Designing a minibinder against a bacterial DUF2249 domain

How can a small helical protein cover a patch of leucine, methionine and proline that is interspersed with charges of both signs? Burying nonpolar surface is generally favorable, but a charged group that loses its water needs a partner in return. This is the problem posed by the target, a bacterial DUF2249 domain-containing protein. The binding verdicts below rest on predicted structures, and both are computed, not measured.

Target sequence: MEIQLDVSMLEPCEPLEQVLEAIGKLASGDYLRVFHRREPHLLYPMLEKCGFSWQCLDDSSGGYEIYIWKSGDVTAARDVAAATP

Starting binder, 85 residues: SERRRRMIIEMARIMIDTFKKGVPPEIAYFIVEDFVDYVAGDPEARREAEEMLELAERAVKGEEDKREVYEKIIARLKKMLERLQ

Co-folded model of the target and the binder:
């Protein structure tokens, strides 16, 4: 199931905490779709350490969408692939 | 706050590991920039992070060898950890 999280309007220190909280609640078979106003480069090594995979896409509006799922979750990975170009 | 302090500690440890493994200078710069944004509300931590950003910028511009820059940034992150722990 796609879980949406929009952090694009939050203060600079808040998006990372919101994403980390959300991945801690992420169920098997689900994936997170994050709307962010810039690419969060520090997030990626943090995700890797926690056992999460991601794919970042820029959107036509100048923002970013980051898809995040548990590494090894084949259902979530397949659903992300189907939801992305 | 204690939650924010713990997060800064975790970020610093992840950044140390990331820079030890070696990354392109542009990625290092963006990672440090995200860290500056995260600590922006704490004047002392912000000043420390901005000094790291200046070091990363020198690596991007080719003004200093990236390995030497990363060792300096790691040393500053370790000092920050000693203060916060």
């Amino acid at each position: 199931m796609e879980i949406q999280l929009d952090v694009s309007m939050l203060e600079p220190c808040e998006p990372l905490e919101q994403v980390l909280e959300a991945i801690g609640k992420l169920a098997s078979g689900d994936y997170l779709r994050v709307f962010h106003r810039r690419e969060p480069h520090l997030l990626y090594p943090m995700l890797e350490k926690c056992g999460f995979s991601w794919q970042c896409l820029d959107d036509s509006s100048g923002g970013y969408e980051i898809y995040i799922w548990k590494s090894g979750d084949v259902t979530a990975a397949r659903d992300v692939a189907a939801a992305t170009p | 706050s204690e939650r924010r302090r713990r997060m800064i500690i975790e970020m610093a440890r992840i950044m140390i590991d990331t820079f030890k493994k070696g990354v392109p200078p542009e990625i290092a710069y963006f990672i440090v920039e995200d860290f500056v944004d995260y600590v922006a509300g704490d004047p002392e931590a912000r000043r420390e992070a901005e000094e790291m950003l200046e070091l990363a910028e020198r690596a991007v511009k080719g003004e200093e060898d990236k390995r030497e820059v990363y060792e300096k940034i790691i040393a500053r992150l370790k000092k920050m950890l000693e203060r916060l722990q």

The binder's first helix lays M7 on target L20, M11 on target L16, L42 and M46, and I14 on target P45, M46 and K49. Its second helix gathers F30, I31, D34 and F35 around target H41 and L42, while binder Y38 reaches target C13 and E17. Each trial mutates the template, meaning the best design so far, and is compared with it. All mutations are in the binder.

1. What does M11A/D17E/I27R do to the starting design? Prediction: It is expected to enhance affinity, and it becomes the template. In the first helix, A11 retains only target M46 from the methionine's contacts. Binder position 17 has no steady partner before or after, and position 27 loses a faint touch on target H41. Meanwhile, binder D34 gains packing on target H41, and binder Y38 on target L16. A smaller residue at 11 may let the helices settle closer, though no mutation is tested alone.

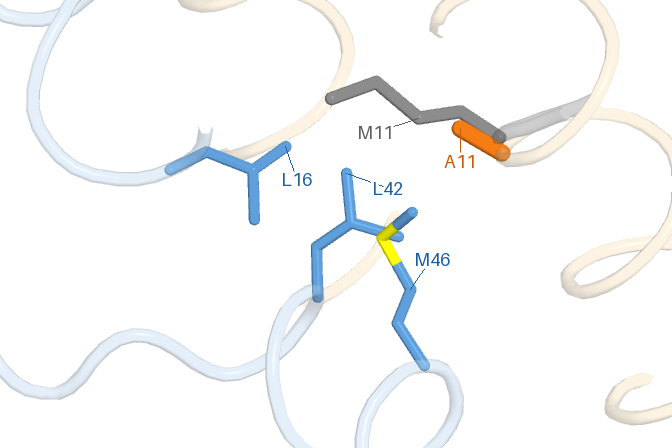
M11A beside target L16, L42 and M46, with the old side chain gray, the new one orange and target residues blue, as in all close-ups. These views use one predicted model apiece and draw its polar contacts as dashes; some don't hold up in repeat predictions, and the text doesn't count them.

2. How does E33N, in the second helix, compare? Prediction: Affinity is expected to stay about the same, and the template stands. Binder E33 forms a salt bridge with target R38, which the neutral asparagine only grazes. The bridge seems dispensable, perhaps because binder D34 pairs with the same arginine.

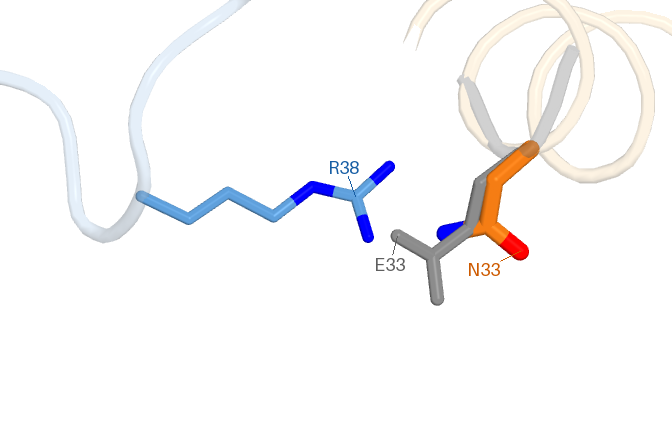
E33N beside target R38.

3. What follows from R3F, near the start of the first helix? Prediction: The calculation shows no real preference, so the mutation is not kept. A salt bridge with target E17 gives way to phenylalanine packing on that same residue. The two kinds of contact appear to be worth about the same here.

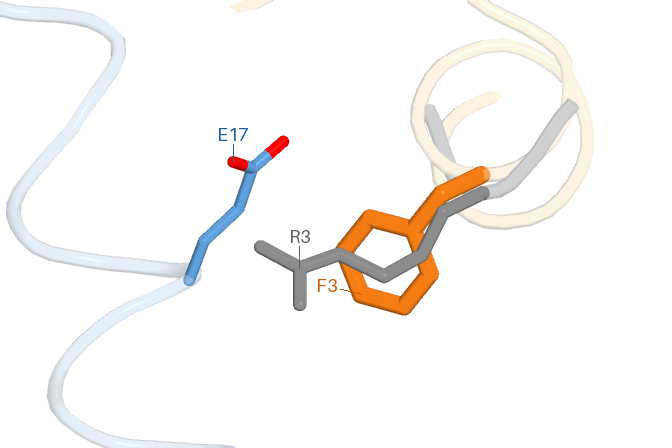
R3F beside target E17.

4. And R4Q, one residue along? Prediction: This is a poorer predicted binder, and it is set aside. Binder R4 both lies against target E17 and forms a salt bridge with it, whereas the shorter, uncharged glutamine hardly reaches it. Arginine's length and charge probably both count at this position.

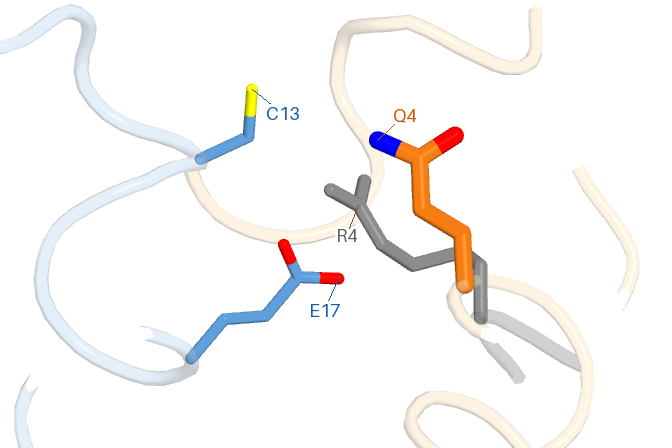
R4Q beside target C13 and E17.

5. What is the effect of E10L/P24S/F30K? Prediction: Affinity is expected to be essentially unchanged, and the template stays. Binder L10 packs on target M46, where the glutamate only brushed M46 and K49. Loop position 24 makes no steady contact either way, and binder K30 rests on target H41 as the phenylalanine did. Each mutation may be neutral, or a gain may cancel a loss.

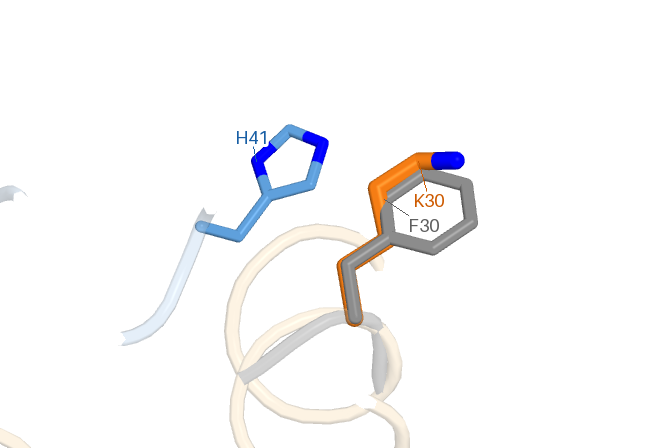
F30K beside target H41.

6. How does R3I/R4L/E17K fare? Prediction: It is strongly disfavored by the calculation and is dropped. No reliable bound arrangement emerges, so there are no new contacts to read. Both arginines that paired with target E17 are gone, and binder position 17, which had no steady contact, reverses its charge. Losing the arginines is a plausible cause, given trial 4, but the lysine may contribute.

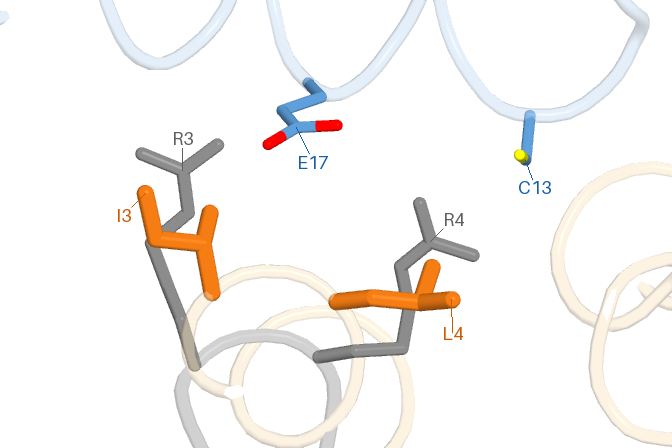
R4L and R3I beside target C13 and E17.

7. What happens with R3F/R13E/I14A, all in the first helix? Prediction: The combination is favored by the calculation and becomes the template. Binder F3 again trades a salt bridge for packing on target E17. E13 lightly touches target K49, where the arginine had no steady partner, and A14 keeps the isoleucine's contacts with target P45, M46 and K49. Elsewhere, binder A11 reaches target L42, binder E17 packs on target K49, and binder K21 pairs with target E48, although binder D37 loses its bridge to target R38. R3F alone was neutral, so the gain may come from a closer fit at 14, a more suitable charge at 13, or both.

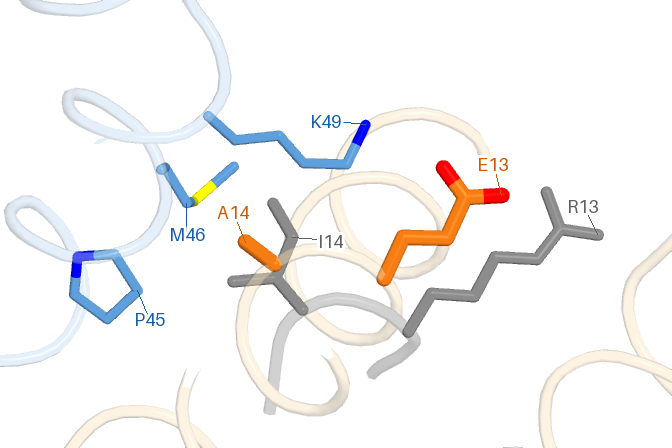
I14A and R13E beside target P45, M46 and K49.

8. What does E10L do by itself on this template? Prediction: The result is a better predicted binder, and it is carried forward. The glutamate only skims target M46 and K49, but leucine packs on both and on C50. New packing also joins binder F3 to target E21, binder R4 to target E17, and binder E13 to target K49. Leucine likely suits the two sulfur-containing side chains and the lysine's hydrocarbon stem. In trial 5, the accompanying mutations or the earlier template may have hidden this benefit.

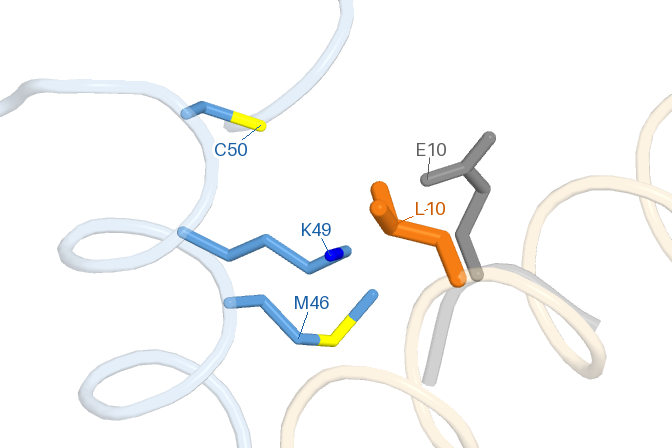
E10L beside target M46, K49 and C50.

9. Where does L10F/D34R/Y38F lead? Prediction: It is expected to reduce affinity sharply, and the template is retained. Binder F10 keeps the leucine's partners. Binder D34, however, forms a salt bridge with target R38 and hydrogen bonds to the backbone of target H41 and L42. Arginine gives these up and puts like charges together, despite a new bond to the backbone of target E39. Binder F38 lacks the hydroxyl that bonded to target E17, and the extra packing gained in trial 8 by binder positions 3, 4 and 13 disappears. Charge reversal is a likely culprit, but it is not isolated.

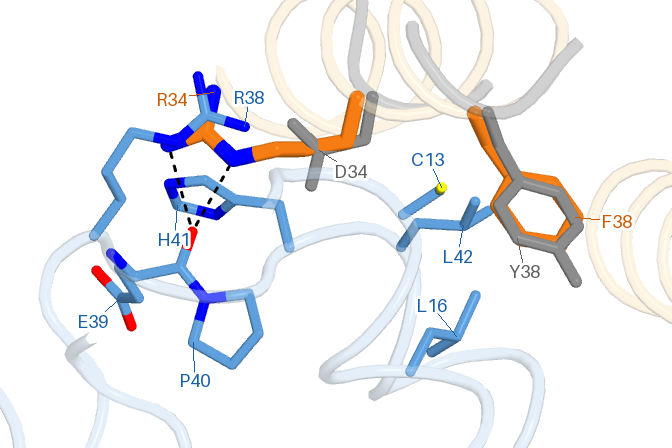
D34R and Y38F beside target C13, L16, R38, E39, P40, H41 and L42.

10. What about E13Q? Prediction: The calculation rates it about level with the template, which stays. Glutamine packs on target K49 just as glutamate does, suggesting that binder position 13 does not need a negative charge.

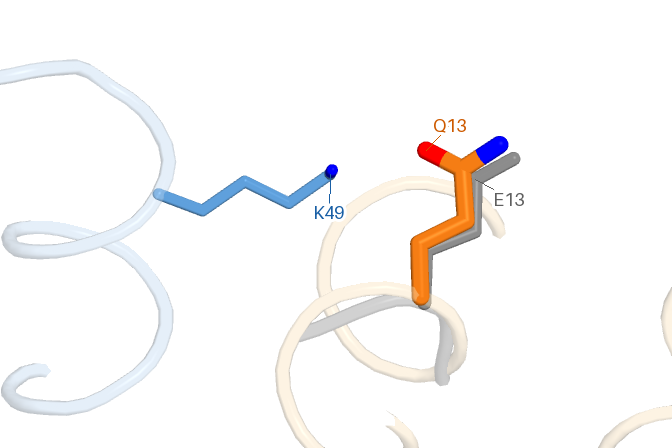
E13Q beside target K49.

11. How does E13R/E17D/D34L compare? Prediction: This is a far poorer predicted binder, and it is not kept. Binder R13 still lies on target K49, though both are positive. Binder D17 preserves the salt bridge that the template's glutamate makes with K49 but loses its packing. Binder L34 sits on target P40, H41 and L42 with none of the aspartate's polar bonds. Binder R4 also leaves target C13, and binder I31 leaves target P45. The loss at 34 may weigh most, although all three mutations could contribute.

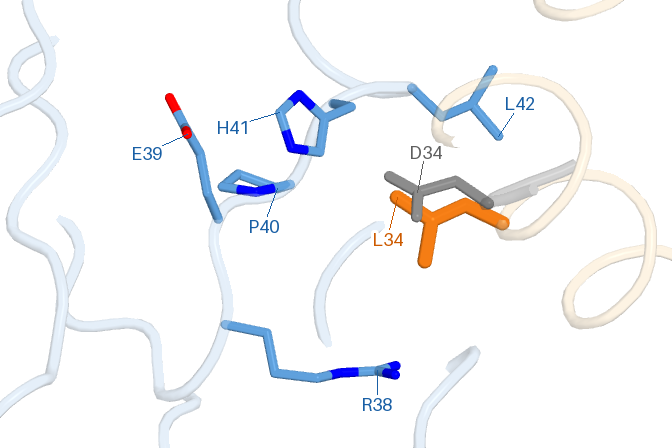
D34L beside target R38, E39, P40, H41 and L42.

12. What comes of R4N/M7Y/E17D? Prediction: The set is disfavored by the calculation, leaving the template in place. Binder N4 loses target C13 and the salt bridge to target E17, which it scarcely touches. Binder Y7 keeps target L20, adds packing on target E17 and hydrogen bonds to target E21. Binder D17 again keeps only its bridge to target K49. The loss at 4 echoes trial 4 and could mask any benefit from tyrosine.

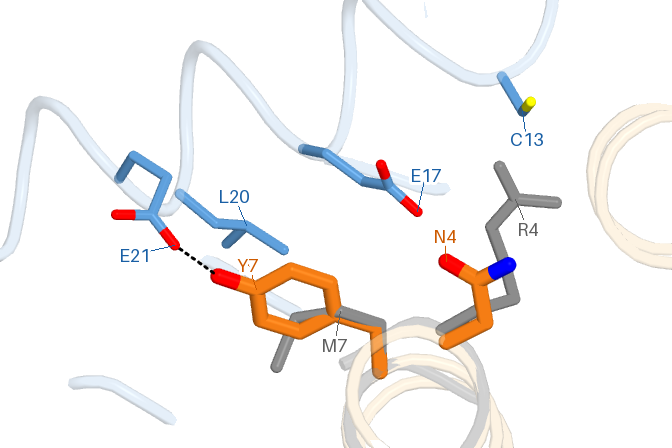
M7Y and R4N beside target C13, E17, L20 and E21.

13. What does D34M do alone? Prediction: It is expected to reduce affinity and is discarded. Methionine packs on target L16, P40 and L42, but it can neither pair with target R38 nor replace the backbone hydrogen bonds to target H41 and L42. Binder R4 also loses target C13. With arginine and leucine present in other disfavored designs, this suggests that the site needs a carboxylate more than added nonpolar contact.

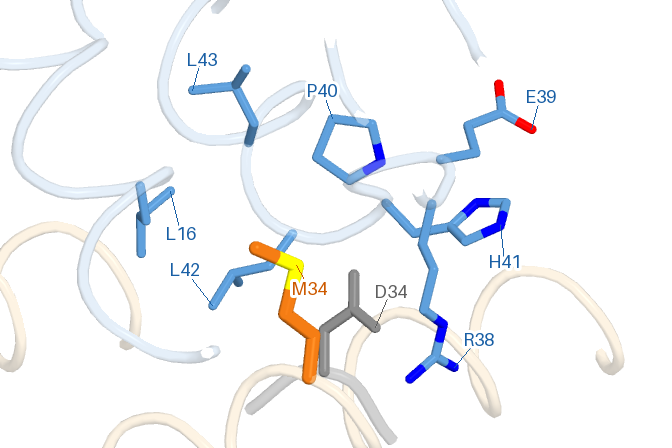
D34M beside target L16, R38, E39, P40, H41, L42 and L43.

14. How does R4P fare? Prediction: A large drop in affinity is expected, so the template stands. Proline still touches target E17 but loses the salt bridge and target C13. Binder F3 loses target E21, and binder Y38 gains target L42 while losing its hydrogen bond to target E17. Beyond removing the charge, as glutamine and asparagine do, proline may distort the start of the helix.

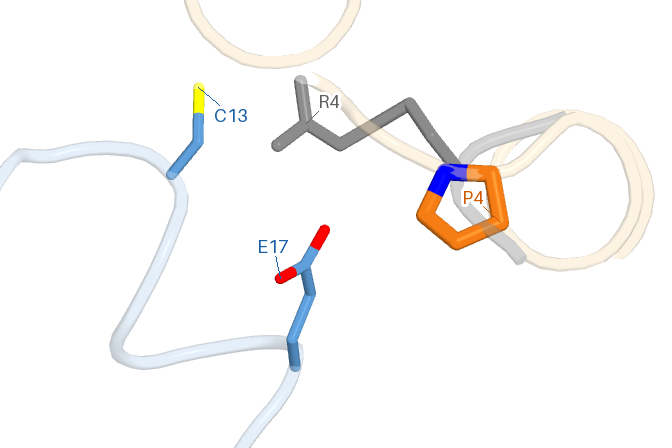
R4P beside target C13 and E17.

15. What is the effect of E17F/K21F/Y38R? Prediction: The calculation disfavors it heavily, and it is not adopted. Neither phenylalanine finds a steady partner, and the salt bridges to target K49 and E48 are lost. The binder's new R38 keeps target C13 and L16 and bonds to the C13 backbone, but loses target E17. Binder R4 also stops packing on target C13 and E17. Both ends of the interface appear weakened, so no single mutation can be blamed.

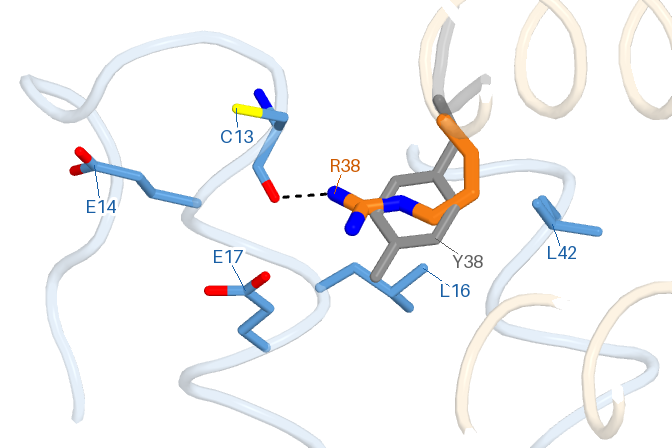
Y38R beside target C13, E14, L16, E17 and L42.

16. What follows from F3K/L10E/F30G? Prediction: This is a poorer predicted binder, and the template is unchanged. Binder K3 makes no steady contact where phenylalanine covered target E17 and E21. Binder E10 merely grazes target M46, and G30 hardly meets target H41. Binder R4 and E13 lose packing too, while binder T18 gains target P45 and binder D37 regains its bridge to target R38. Undoing trial 8 probably explains part of the decline, and glycine may also loosen the second helix.

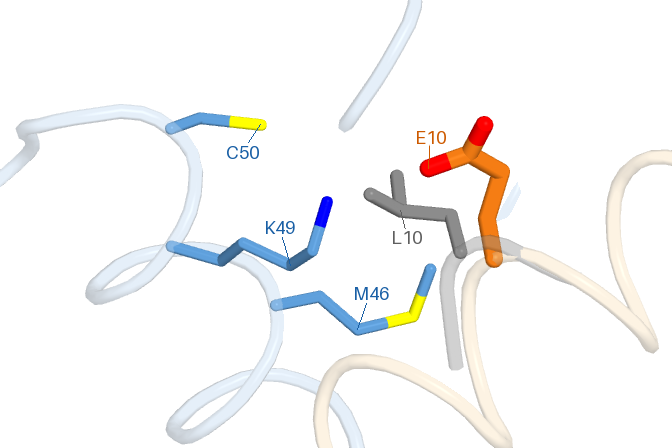
L10E beside target M46, K49 and C50.

The best design overall comes from trial 8 and carries R3F/E10L/M11A/R13E/I14A/D17E/I27R. It is a far better predicted binder than the start, and its interface is modelled with confidence.

Final binder: SEFRRRMIILAAEAMIETFKKGVPPERAYFIVEDFVDYVAGDPEARREAEEMLELAERAVKGEEDKREVYEKIIARLKKMLERLQ

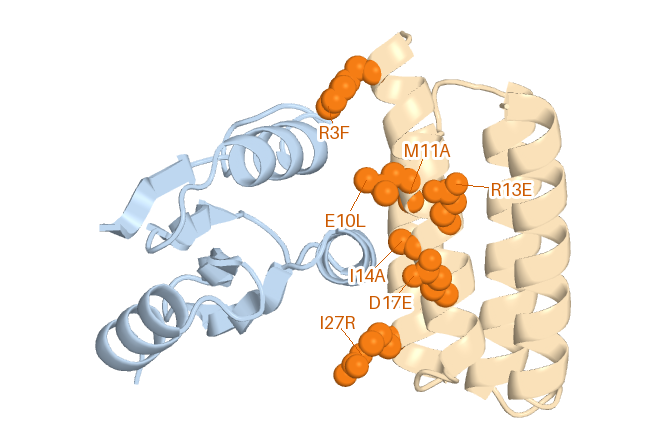
The whole final complex, with the target pale blue, the binder pale orange and side chains that differ from the start shown as orange spheres.

What does this target want from a binder? Single mutations give the clearest answers. The predictions favor arginine at binder position 4 against target E17, leucine at 10 on target M46, K49 and C50, and aspartate at 34 to engage target R38 and the backbone of H41 and L42.

With less certainty, because these were changed only in groups, they favor alanine at binder positions 11 and 14, glutamate at 17 and lysine at 21 opposite target K49 and E48, and tyrosine at 38 bonding to target E17. Binder M7, M15, I31 and F35 supply nonpolar packing around target L20 and L42, while binder positions 3, 13 and 33 tolerate some substitution. The predictions argue against short neutral residues or proline at 4, glutamate at 10, and nonpolar or positive side chains at 34.